# A nanobody against a DUF2344 domain-containing protein, one mutation at a time

Target, DUF2344 domain-containing protein: MNPRPDQHCRIRIRFAKNESLRFLGHRDLIRSMERIFRRAGLKLVMSEGFHPRPRMRFSEPLSFGQVGLNEVMDLVVIAIDDPAQLKERLNQKSLCGLEFKHIEILKDGDEKLKARSFCYEVVIPSDLRDRVAVKIDRFLAEKNYFVERARREQTIDIRPLVLNLRLEGCQLQMQLQATQDAGVRPKDILELLDLSIESRRGSVLTRTAVQL
Starting nanobody: EVQLVESGGGLVQPGGSLRLSCAASGFTIDDSTMAWFRQAPGKEREGVSGILPGDGDTYYADSVKGRFTISSDNAKNTVYLQMNSLRPEDTAVYYCARDNQWWIDSLKESEFDYWGKGTLVTVSS

The predicted pose of the binder on its target:
Amino acid sequence: MNPRPDQHCRIRIRFAKNESLRFLGHRDLIRSMERIFRRAGLKLVMSEGFHPRPRMRFSEPLSFGQVGLNEVMDLVVIAIDDPAQLKERLNQKSLCGLEFKHIEILKDGDEKLKARSFCYEVVIPSDLRDRVAVKIDRFLAEKNYFVERARREQTIDIRPLVLNLRLEGCQLQMQLQATQDAGVRPKDILELLDLSIESRRGSVLTRTAVQL
Amino acid sequence: EVQLVESGGGLVQPGGSLRLSCAASGFTIDDSTMAWFRQAPGKEREGVSGILPGDGDTYYADSVKGRFTISSDNAKNTVYLQMNSLRPEDTAVYYCARDNQWWIDSLKESEFDYWGKGTLVTVSS
């Protein structure tokens, strides 16, 4: 069904937040997005109430200092006729380090934005490669792996939540299941592999995918 | 990755006050929309109040306006609900909820993706 020019249209935007913006906080990213959308001529649907805001929905925010190569958000606009032209306009108005990669017009009844899993990668020093590979093999052979969440005085079995964990050369790759409650974090994986920020020599954790 | 832990519920006389707390982890609350919902026995869960901690904007259901105050302490990553002038009809399990949407104009249960386990508030006449 084609949206009418004067009706609400939900769009899903894929974007990358890279190098020069990895220290931009999520609130500042949202404000930058709003300014970019307005400069690109989008007619944003606003929330009702005393302090109207654009109706934007993001997947789980990136942690401070992380790179995201294929992040996702939903936006409600009044009308849009060509996603590819909109993408070009957005990139013309964007910031260094923020790239709009894909725009999809959502149909009535499409589910709201909810991530199923997150994919990450990080480069590790070559002198740690063999030890990390052994730790990965041992972890994957376990049926369970419990970690503590001190605030809740709770232990969580993260083993079934790790959908993929592998080392390709010196690139550590992980796919972690998204959960509605306490779940697995990239930090949990890095800790079980004994990969502190110092031992990684400051290599940057990159979220490569948000899978819906 | 996201966890919400409610506390502060209990038994209180009509006209009394309670302060609920929601400690959040796995995200920074000033990047999110935070809300309180409640569910009375035999009733559907309903929205009570919402806050955008990054901006301080707040929302209240008509039934609690003037009696309840939502607030946040962003340094402690915690949201509060100060409930004054409590009535028997305020008896419910109160839930903290989170979504990363950038607006509050309705408190619809379907718009929130993370929920605490709830804390019971009983107002006994």

The target is a DUF2344 domain-containing protein from an unclassified member of the Planctomycetaceae, and the sequence may be a single domain of it. The binder is a nanobody, numbered sequentially along its chain rather than by an antibody scheme. All structures here are computed, and each verdict on binding comes from scoring those predicted structures, not from a measurement.

The starting nanobody is modelled on a strongly basic patch. On the target, R27 and I30 lie on a helix, M56, R57 and F58 on a strand, and S47 to R55 largely in a loop beside it. Acidic binder residues answer the arginines: D55 and D57 in CDR2, D99 and E111 in CDR3. R98 of the binder pairs with E60 of the target. The long CDR3 does most of the work, with W102 lying against R27, I30 and M56, and W103 against S47 and R55.

## 1. D to Y at position 31, E to Q at position 111

D31, in CDR1, sits against target H26. E111, late in CDR3, forms a salt bridge with R57, and its backbone hydrogen-bonds to R57 and K112. The complex between the target and this double variant is predicted to bind less tightly than the working design, which stays as it was. The model cannot place the variant reliably, so no new contacts can be read. Q111 is neutral and cannot keep the salt bridge, a plausible part of the loss, but the two mutations are not separated.

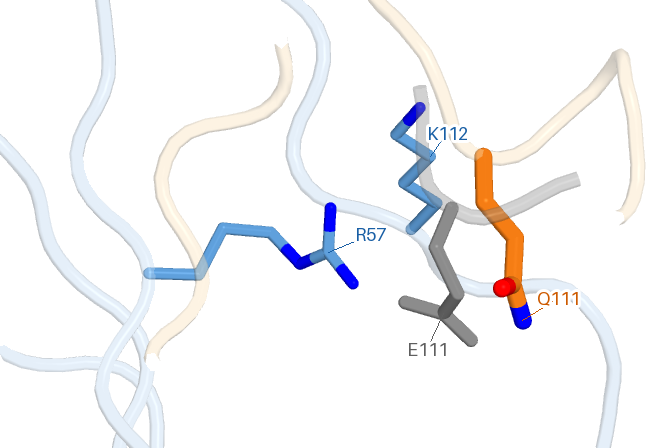
E to Q at position 111, with the old side chain in gray, the new one in orange and target residues R57 and K112 in blue. Here and below, any dashes link polar atoms that lie close in one sampled model; the text follows the consensus of the predictions, so the two can differ.

## 2. N to L at position 100

N100, in CDR3, hydrogen-bonds through its side chain to the backbone of F58 and S59 and rests on F58. For complex formation with the target, the predicted consequence of this mutation is a gain, and L100 joins the working design. The leucine now lies against S59, E60 and P61. At the framework edge, E1 also picks up a salt bridge with R149. Nonpolar contact, notably with P61, probably repays the lost hydrogen bonds.

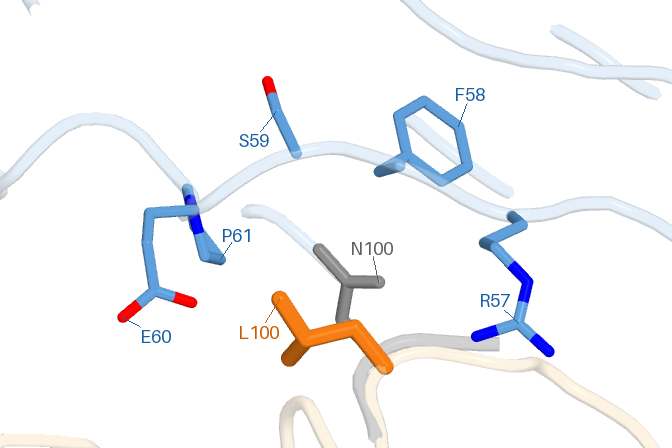
N to L at position 100, shown with target residues R57, F58, S59, E60 and P61.

## 3. L to Y at position 100, D to Y at position 105, Y to K at position 114

L100 covers S59, E60 and P61. D105 sits by S47 and E48 and pairs with R55. Y114 lies on Q180 and hydrogen-bonds to the backbone of T179. Grafting all three mutations onto the working design is predicted to loosen its grip on the target severely, and none is kept. The binding arrangement can no longer be modelled with any certainty. Losing the acid opposite R55 may contribute, but the three changes cannot be told apart.

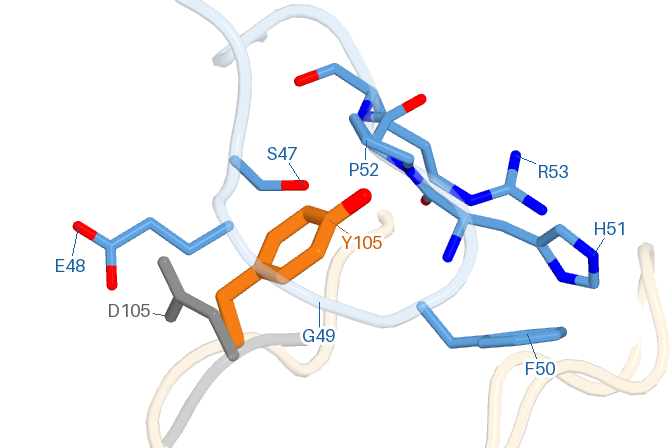
D to Y at position 105, laid onto the earlier design's pose, with target residues S47 through R53.

## 4. Q to N at position 101

Q101, in CDR3, hydrogen-bonds to R57 through its side chain. What the asparagine does to predicted binding, relative to the working design, is reduce it, so Q101 stays. The candidate has no dependable modelled interface to inspect. Asparagine carries the same amide on a side chain one carbon shorter, so the likely problem is reach.

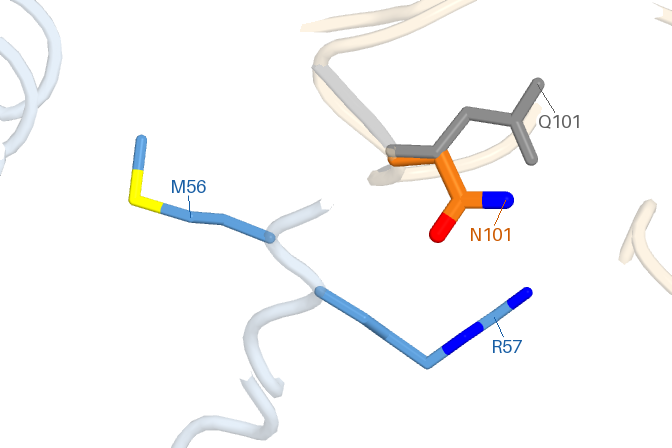
Q to N at position 101, beside target residues M56 and R57.

## 5. D to K at position 30, D to T at position 55, R to V at position 98

D30, in CDR1, only grazes R27. D55 forms a salt bridge with R53, and R98 one with E60. Adding these three mutations should make binding much weaker, according to the prediction, and the working design is unchanged. Again the model settles on no trustworthy placement. Two salt bridges lose their binder half and a lysine arrives near an arginine, so unfavorable charge is the natural inference, with the blame undivided.

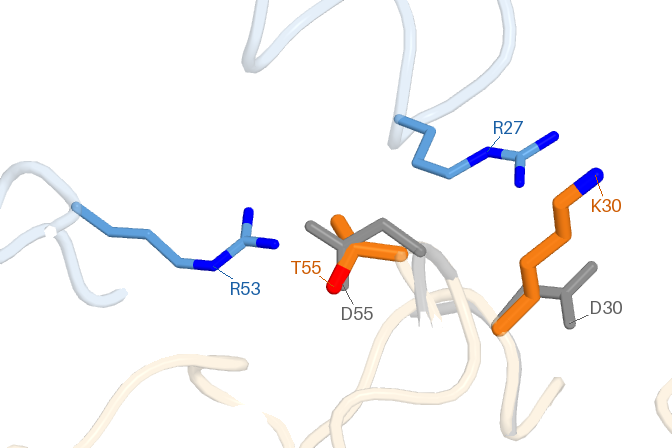
D to T at position 55 and D to K at position 30, laid onto the earlier design's pose, with target residues R27 and R53.

## 6. E to D at position 111

E111 pairs with R57. The complex between the target and the aspartate variant is predicted to bind about as tightly as the working design, which is kept as it stands. D111 holds the salt bridge with R57, and its backbone hydrogen-bonds to K112. The negative charge survives the shortening, which probably explains why so little changes.

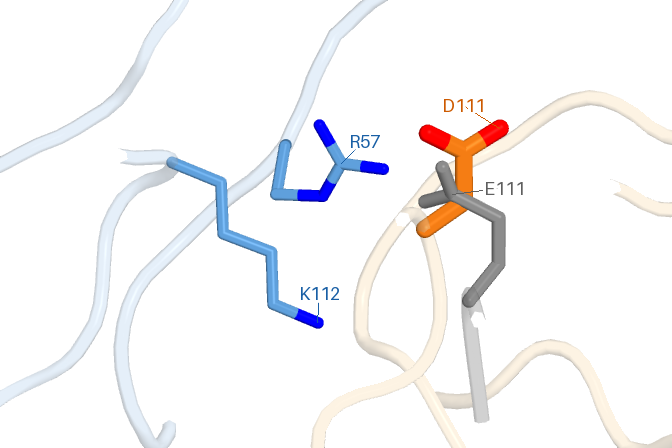
E to D at position 111, with target residues R57 and K112.

## 7. S to F at position 110

S110, in CDR3, meets the target through its backbone, which hydrogen-bonds to K112. Replacing it with phenylalanine has a predicted consequence for complex formation: a loss. S110 remains. The variant's interface cannot be modelled reliably. Because the serine works through its backbone, the likely trouble is the bulk of the new ring, which may disturb how the loop sits.

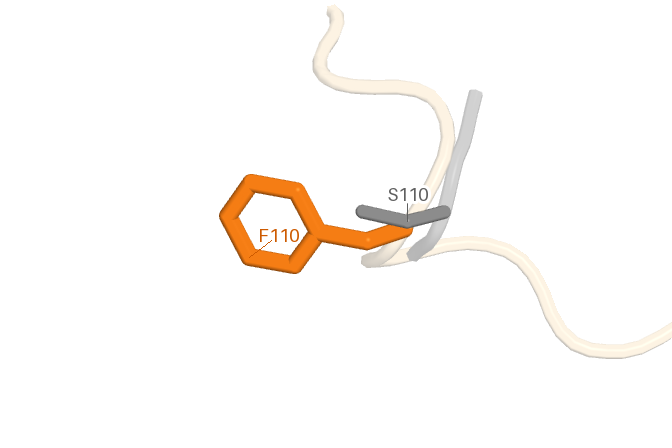
S to F at position 110, where no target residue is close enough to be drawn.

## 8. W to N at position 102, E to D at position 111

W102 covers R27, I30 and F58 and shares a backbone-to-backbone hydrogen bond with M56. E111 pairs with R57. Grafting both mutations onto the working design is predicted to improve its grip on the target greatly, and both are carried forward. The N102 side chain hydrogen-bonds to the backbone of P54 and M56, while the older backbone bond to M56 persists. D111 keeps its salt bridge with R57. Since D111 alone made little difference earlier, most of the gain probably belongs to N102, whose polar amide suits exposed backbone better than indole does.

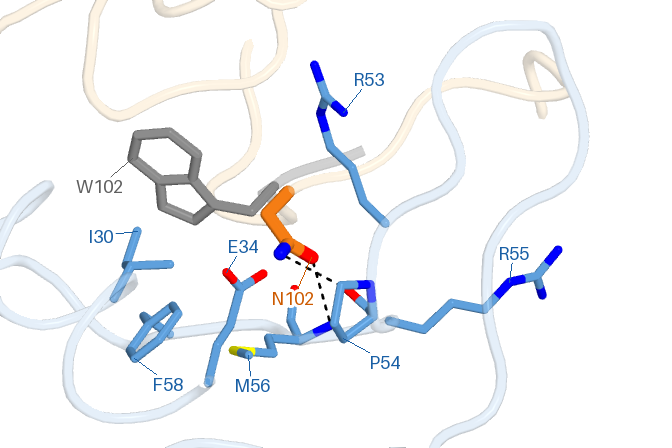
W to N at position 102, with target residues I30, E34, R53, P54, R55, M56 and F58.

## 9. L to E at position 52, Q to N at position 101

L52, in CDR2, lies against R53, and Q101 hydrogen-bonds to R57. What this pair does to predicted binding, relative to the working design, is reduce it drastically, and neither mutation is kept. No reliable interface emerges from the model. N101 has already looked unfavorable alone, on an earlier background, but the share owed to E52 is open here.

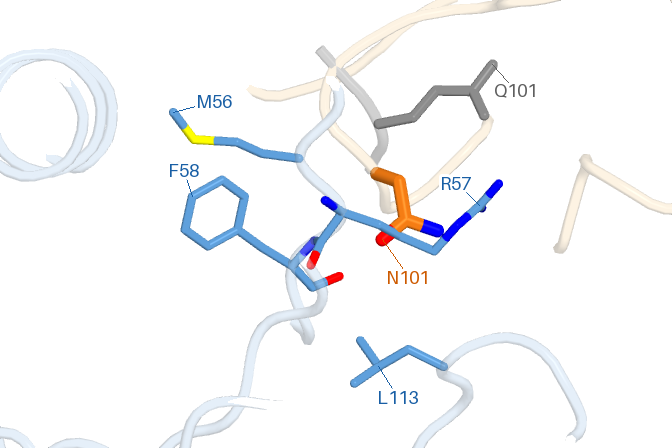
Q to N at position 101, laid onto the earlier design's pose, with target residues M56, R57, F58 and L113.

## 10. L to E at position 52

Here the CDR2 change stands alone, replacing the leucine that rests on R53. Adding it to the binder should make binding much weaker, by the same predictions, so L52 stays. The complex is once more left without a firm modelled placement. A glutamate near an arginine might look attractive on charge alone, so the loss suggests that the nonpolar surface of L52 matters more.

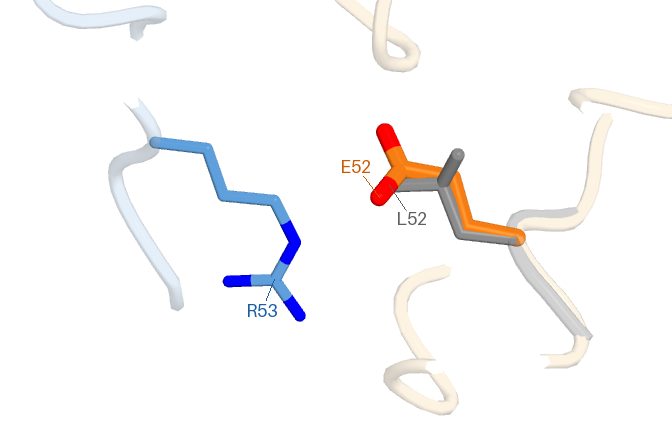
L to E at position 52, laid onto the earlier design's pose, with target residue R53.

## 11. L to E at position 52, S to E at position 110

L52 touches R53, and the backbone of S110 hydrogen-bonds to K112. The complex between the target and this double variant is predicted to bind far less tightly than the working design, which is retained. Its geometry is too uncertain to describe. E52 alone gives a similarly large loss, so this candidate says little about E110.

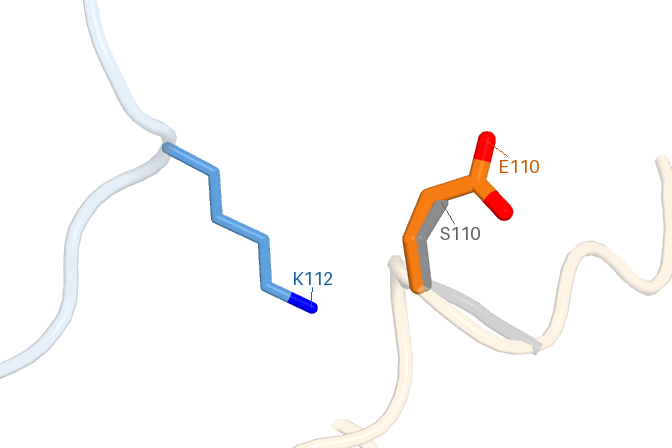
S to E at position 110, laid onto the earlier design's pose, with target residue K112.

## 12. Q to N at position 101, W to Y at position 103, Y to D at position 114

Q101 hydrogen-bonds to R57. W103 covers S47, R55 and M56. Y114 hydrogen-bonds to the backbone of T179 and lies on T179 and Q180. For complex formation, the predicted consequence of the trio is a loss, and the working design stands. N101 still reaches R57, but Y103 no longer touches M56, D114 hardly meets the target, and L100 loses several contacts. Less aromatic surface is a reasonable suspect, though the mutations are not separated.

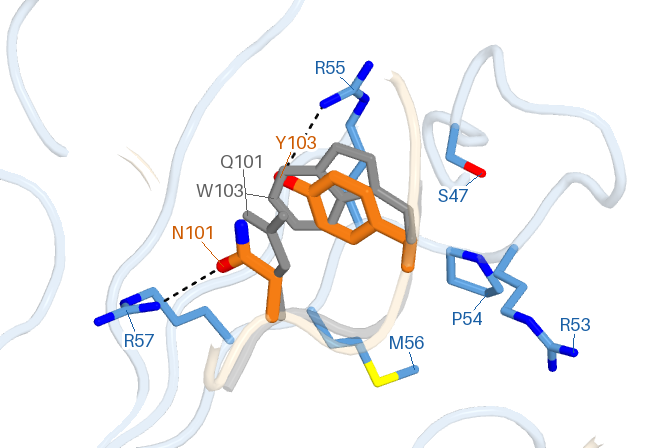
W to Y at position 103 and Q to N at position 101, with target residues S47, R53, P54, R55, M56 and R57.

## 13. Q to N at position 101, W to Y at position 103, D to S at position 113

The first two mutations return, now with a change at D113, whose backbone hydrogen-bonds to Q180. Grafting this set onto the working design is predicted to loosen its grip on the target badly, and nothing is kept. N101 and Y103 make the same contacts as in the previous candidate. S113 only skims R57 and Q180, and D111 swaps its salt bridge with R57 for one with K112. The fall is larger than with D114, which points toward position 113 without proving it.

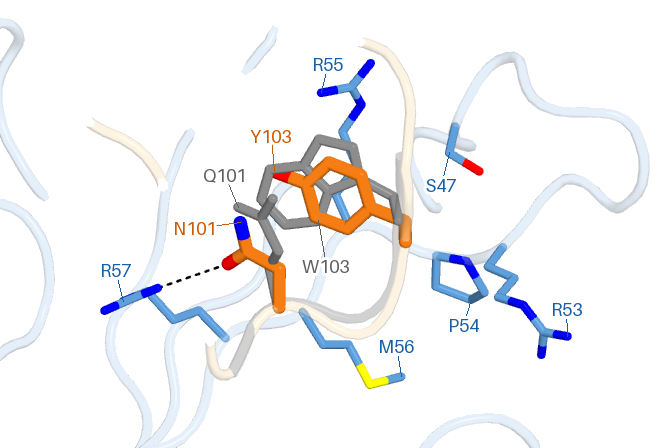
W to Y at position 103 and Q to N at position 101, in the variant that also carries S113, with target residues S47, R53, P54, R55, M56 and R57.

## 14. D to Q at position 30, G to E at position 54, D to Y at position 105

D30 and G54 both sit at the fringe of R27. D105 hydrogen-bonds to the backbone of E48 and pairs with R55. What these mutations do to predicted binding, relative to the working design, is reduce it heavily, and all three are dropped. The variant cannot be positioned with confidence. Tyrosine at 105 cannot replace the salt bridge with R55, which may matter, but the other two changes could be equally to blame.

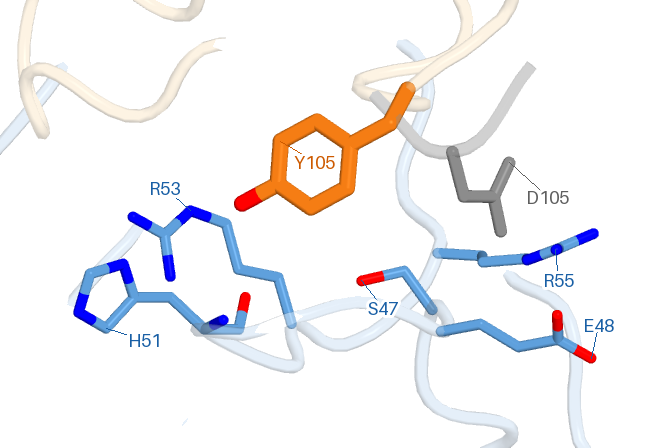
D to Y at position 105, laid onto the earlier design's pose, with target residues S47, E48, H51, R53 and R55.

## 15. D to S at position 113

D113 is tested alone, with its backbone hydrogen-bonded to Q180. Adding the serine to the binder should make binding much weaker, the predictions say, and D113 stays. S113 gains a hydrogen bond to E60, yet L52 loses R53, L100 loses its backbone bond to F58, and Y114 loses the backbone of T179. The local contacts do not explain so large a drop; the damage appears spread across the interface.

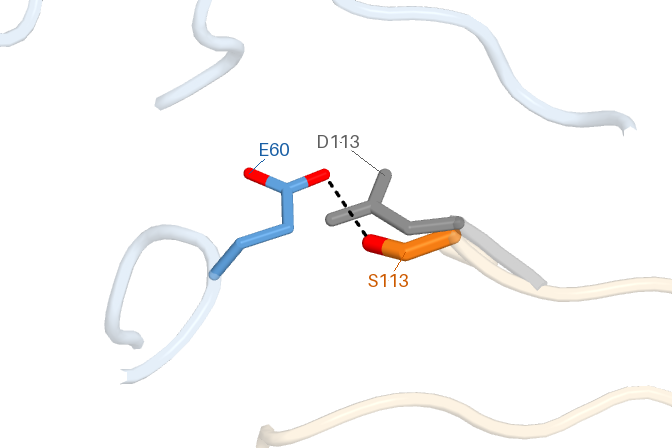
D to S at position 113, with the old binder laid onto the new pose and target residue E60.

## 16. L to Y at position 52, D to Q at position 57, N to S at position 102

L52 rests on R53, D57 on H51, and the N102 side chain hydrogen-bonds to the backbone of P54 and M56. The complex between the target and this triple variant is predicted to bind more tightly than the working design, and all three mutations are carried forward. The nanobody shifts in its modelled pose. Y52 reaches S47 as well as R53, S102 keeps the hydrogen bonds to P54 and M56, and Q57 has little contact. D55 trades its salt bridge with R53 for hydrogen bonds to S47 and the backbone of G49. The larger aromatic ring at 52 may help, but the gain belongs to the set.

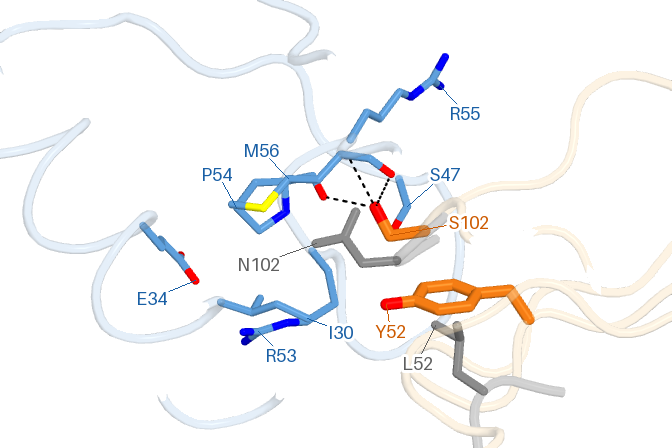
N to S at position 102 and L to Y at position 52, with target residues I30, E34, S47, R53, P54, R55 and M56.

## 17. Q to D at position 57, S to N at position 102, D to S at position 113

Two of these mutations restore earlier residues. Q57 barely meets E48 and G49, S102 bonds to the backbone of P54 and M56, and D113 lies uncomfortably near E60, acid beside acid. For complex formation, the predicted consequence is a large loss, and the working design is unchanged. The pose shifts again. D57 hydrogen-bonds to the backbone of F50, D55 recovers its salt bridge with R53, and S113 makes only marginal contact. Since S113 alone was very costly on an earlier background, it may account for much of this, leaving the two reversions unjudged.

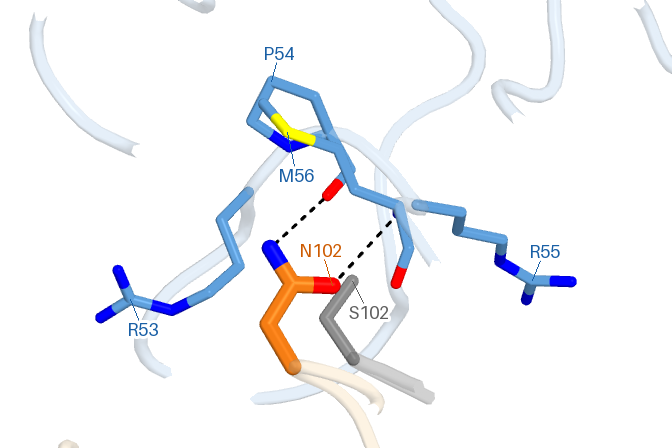
S to N at position 102, with target residues R53, P54, R55 and M56.

## 18. S to N at position 102, S to E at position 110

S102 bonds to P54 and M56 as before, and the backbone of S110 now hydrogen-bonds to K114 of the target. Grafting both mutations onto the working design is predicted to loosen its grip on the target, so both serines stay. N102 keeps its hydrogen bonds and adds contact with R55 and M56, while E110 loses the backbone bond and scarcely touches K114. That lost bond is the likelier cause, though the pair is not separated.

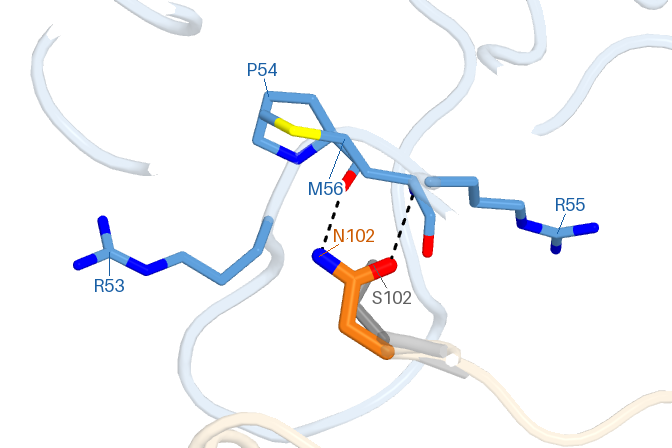
S to N at position 102, in the variant that also carries E110, with target residues R53, P54, R55 and M56.

## The final design

The best design is the one carrying Y52, Q57, L100, S102 and D111. It is predicted to bind far more tightly than the starting nanobody, with a confidently modelled interface.

Final nanobody: EVQLVESGGGLVQPGGSLRLSCAASGFTIDDSTMAWFRQAPGKEREGVSGIYPGDGQTYYADSVKGRFTISSDNAKNTVYLQMNSLRPEDTAVYYCARDLQSWIDSLKESDFDYWGKGTLVTVSS

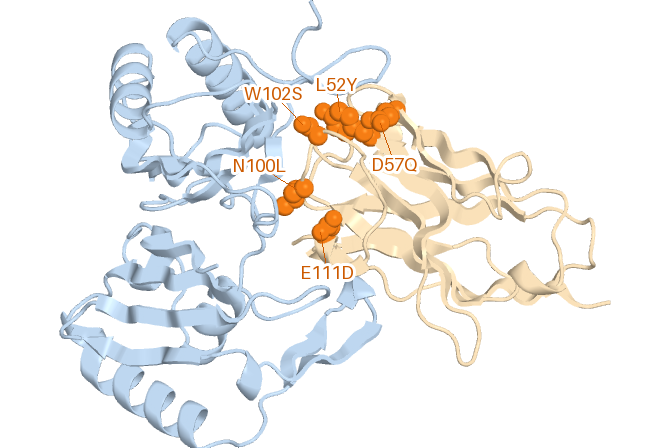
The whole final complex, with the target in pale blue, the binder in pale orange, and the side chains that differ from the start as orange spheres.

## What this target wants from a binder

The predictions favor a CDR3 that lies along the target's 54 to 60 stretch. Position 100 does better with leucine than with asparagine. Position 102 favors a small polar side chain that bonds to the backbone of P54 and M56, not a tryptophan; the choice between serine and asparagine is unsettled. Position 101 favors glutamine, long enough to serve R57, over asparagine. W103 is best left aromatic and large, although tyrosine was tried there only in company.

The basic patch calls for acids. D99 pairs with R57 throughout and was never varied. Position 111 accepts aspartate or glutamate about equally, while the neutral glutamine appeared only in a losing pair. D30, D55 and D105 look worth keeping beside the arginines and lysines, though their replacements always came in groups. So did the loss of R98, the partner of E60. D113 should stay, since serine alone is predicted to be very costly, for reasons the contacts leave unclear.

In CDR2, position 52 wants a nonpolar or aromatic side chain over R53, and glutamate is the clearest thing to avoid. Position 110 favors a small serine that lets the backbone reach the target's lysines: phenylalanine is predicted to hurt, and glutamate has fared poorly in combination. Y114, on the loop around Q180, also seems best kept, with the same reservation about grouped mutations.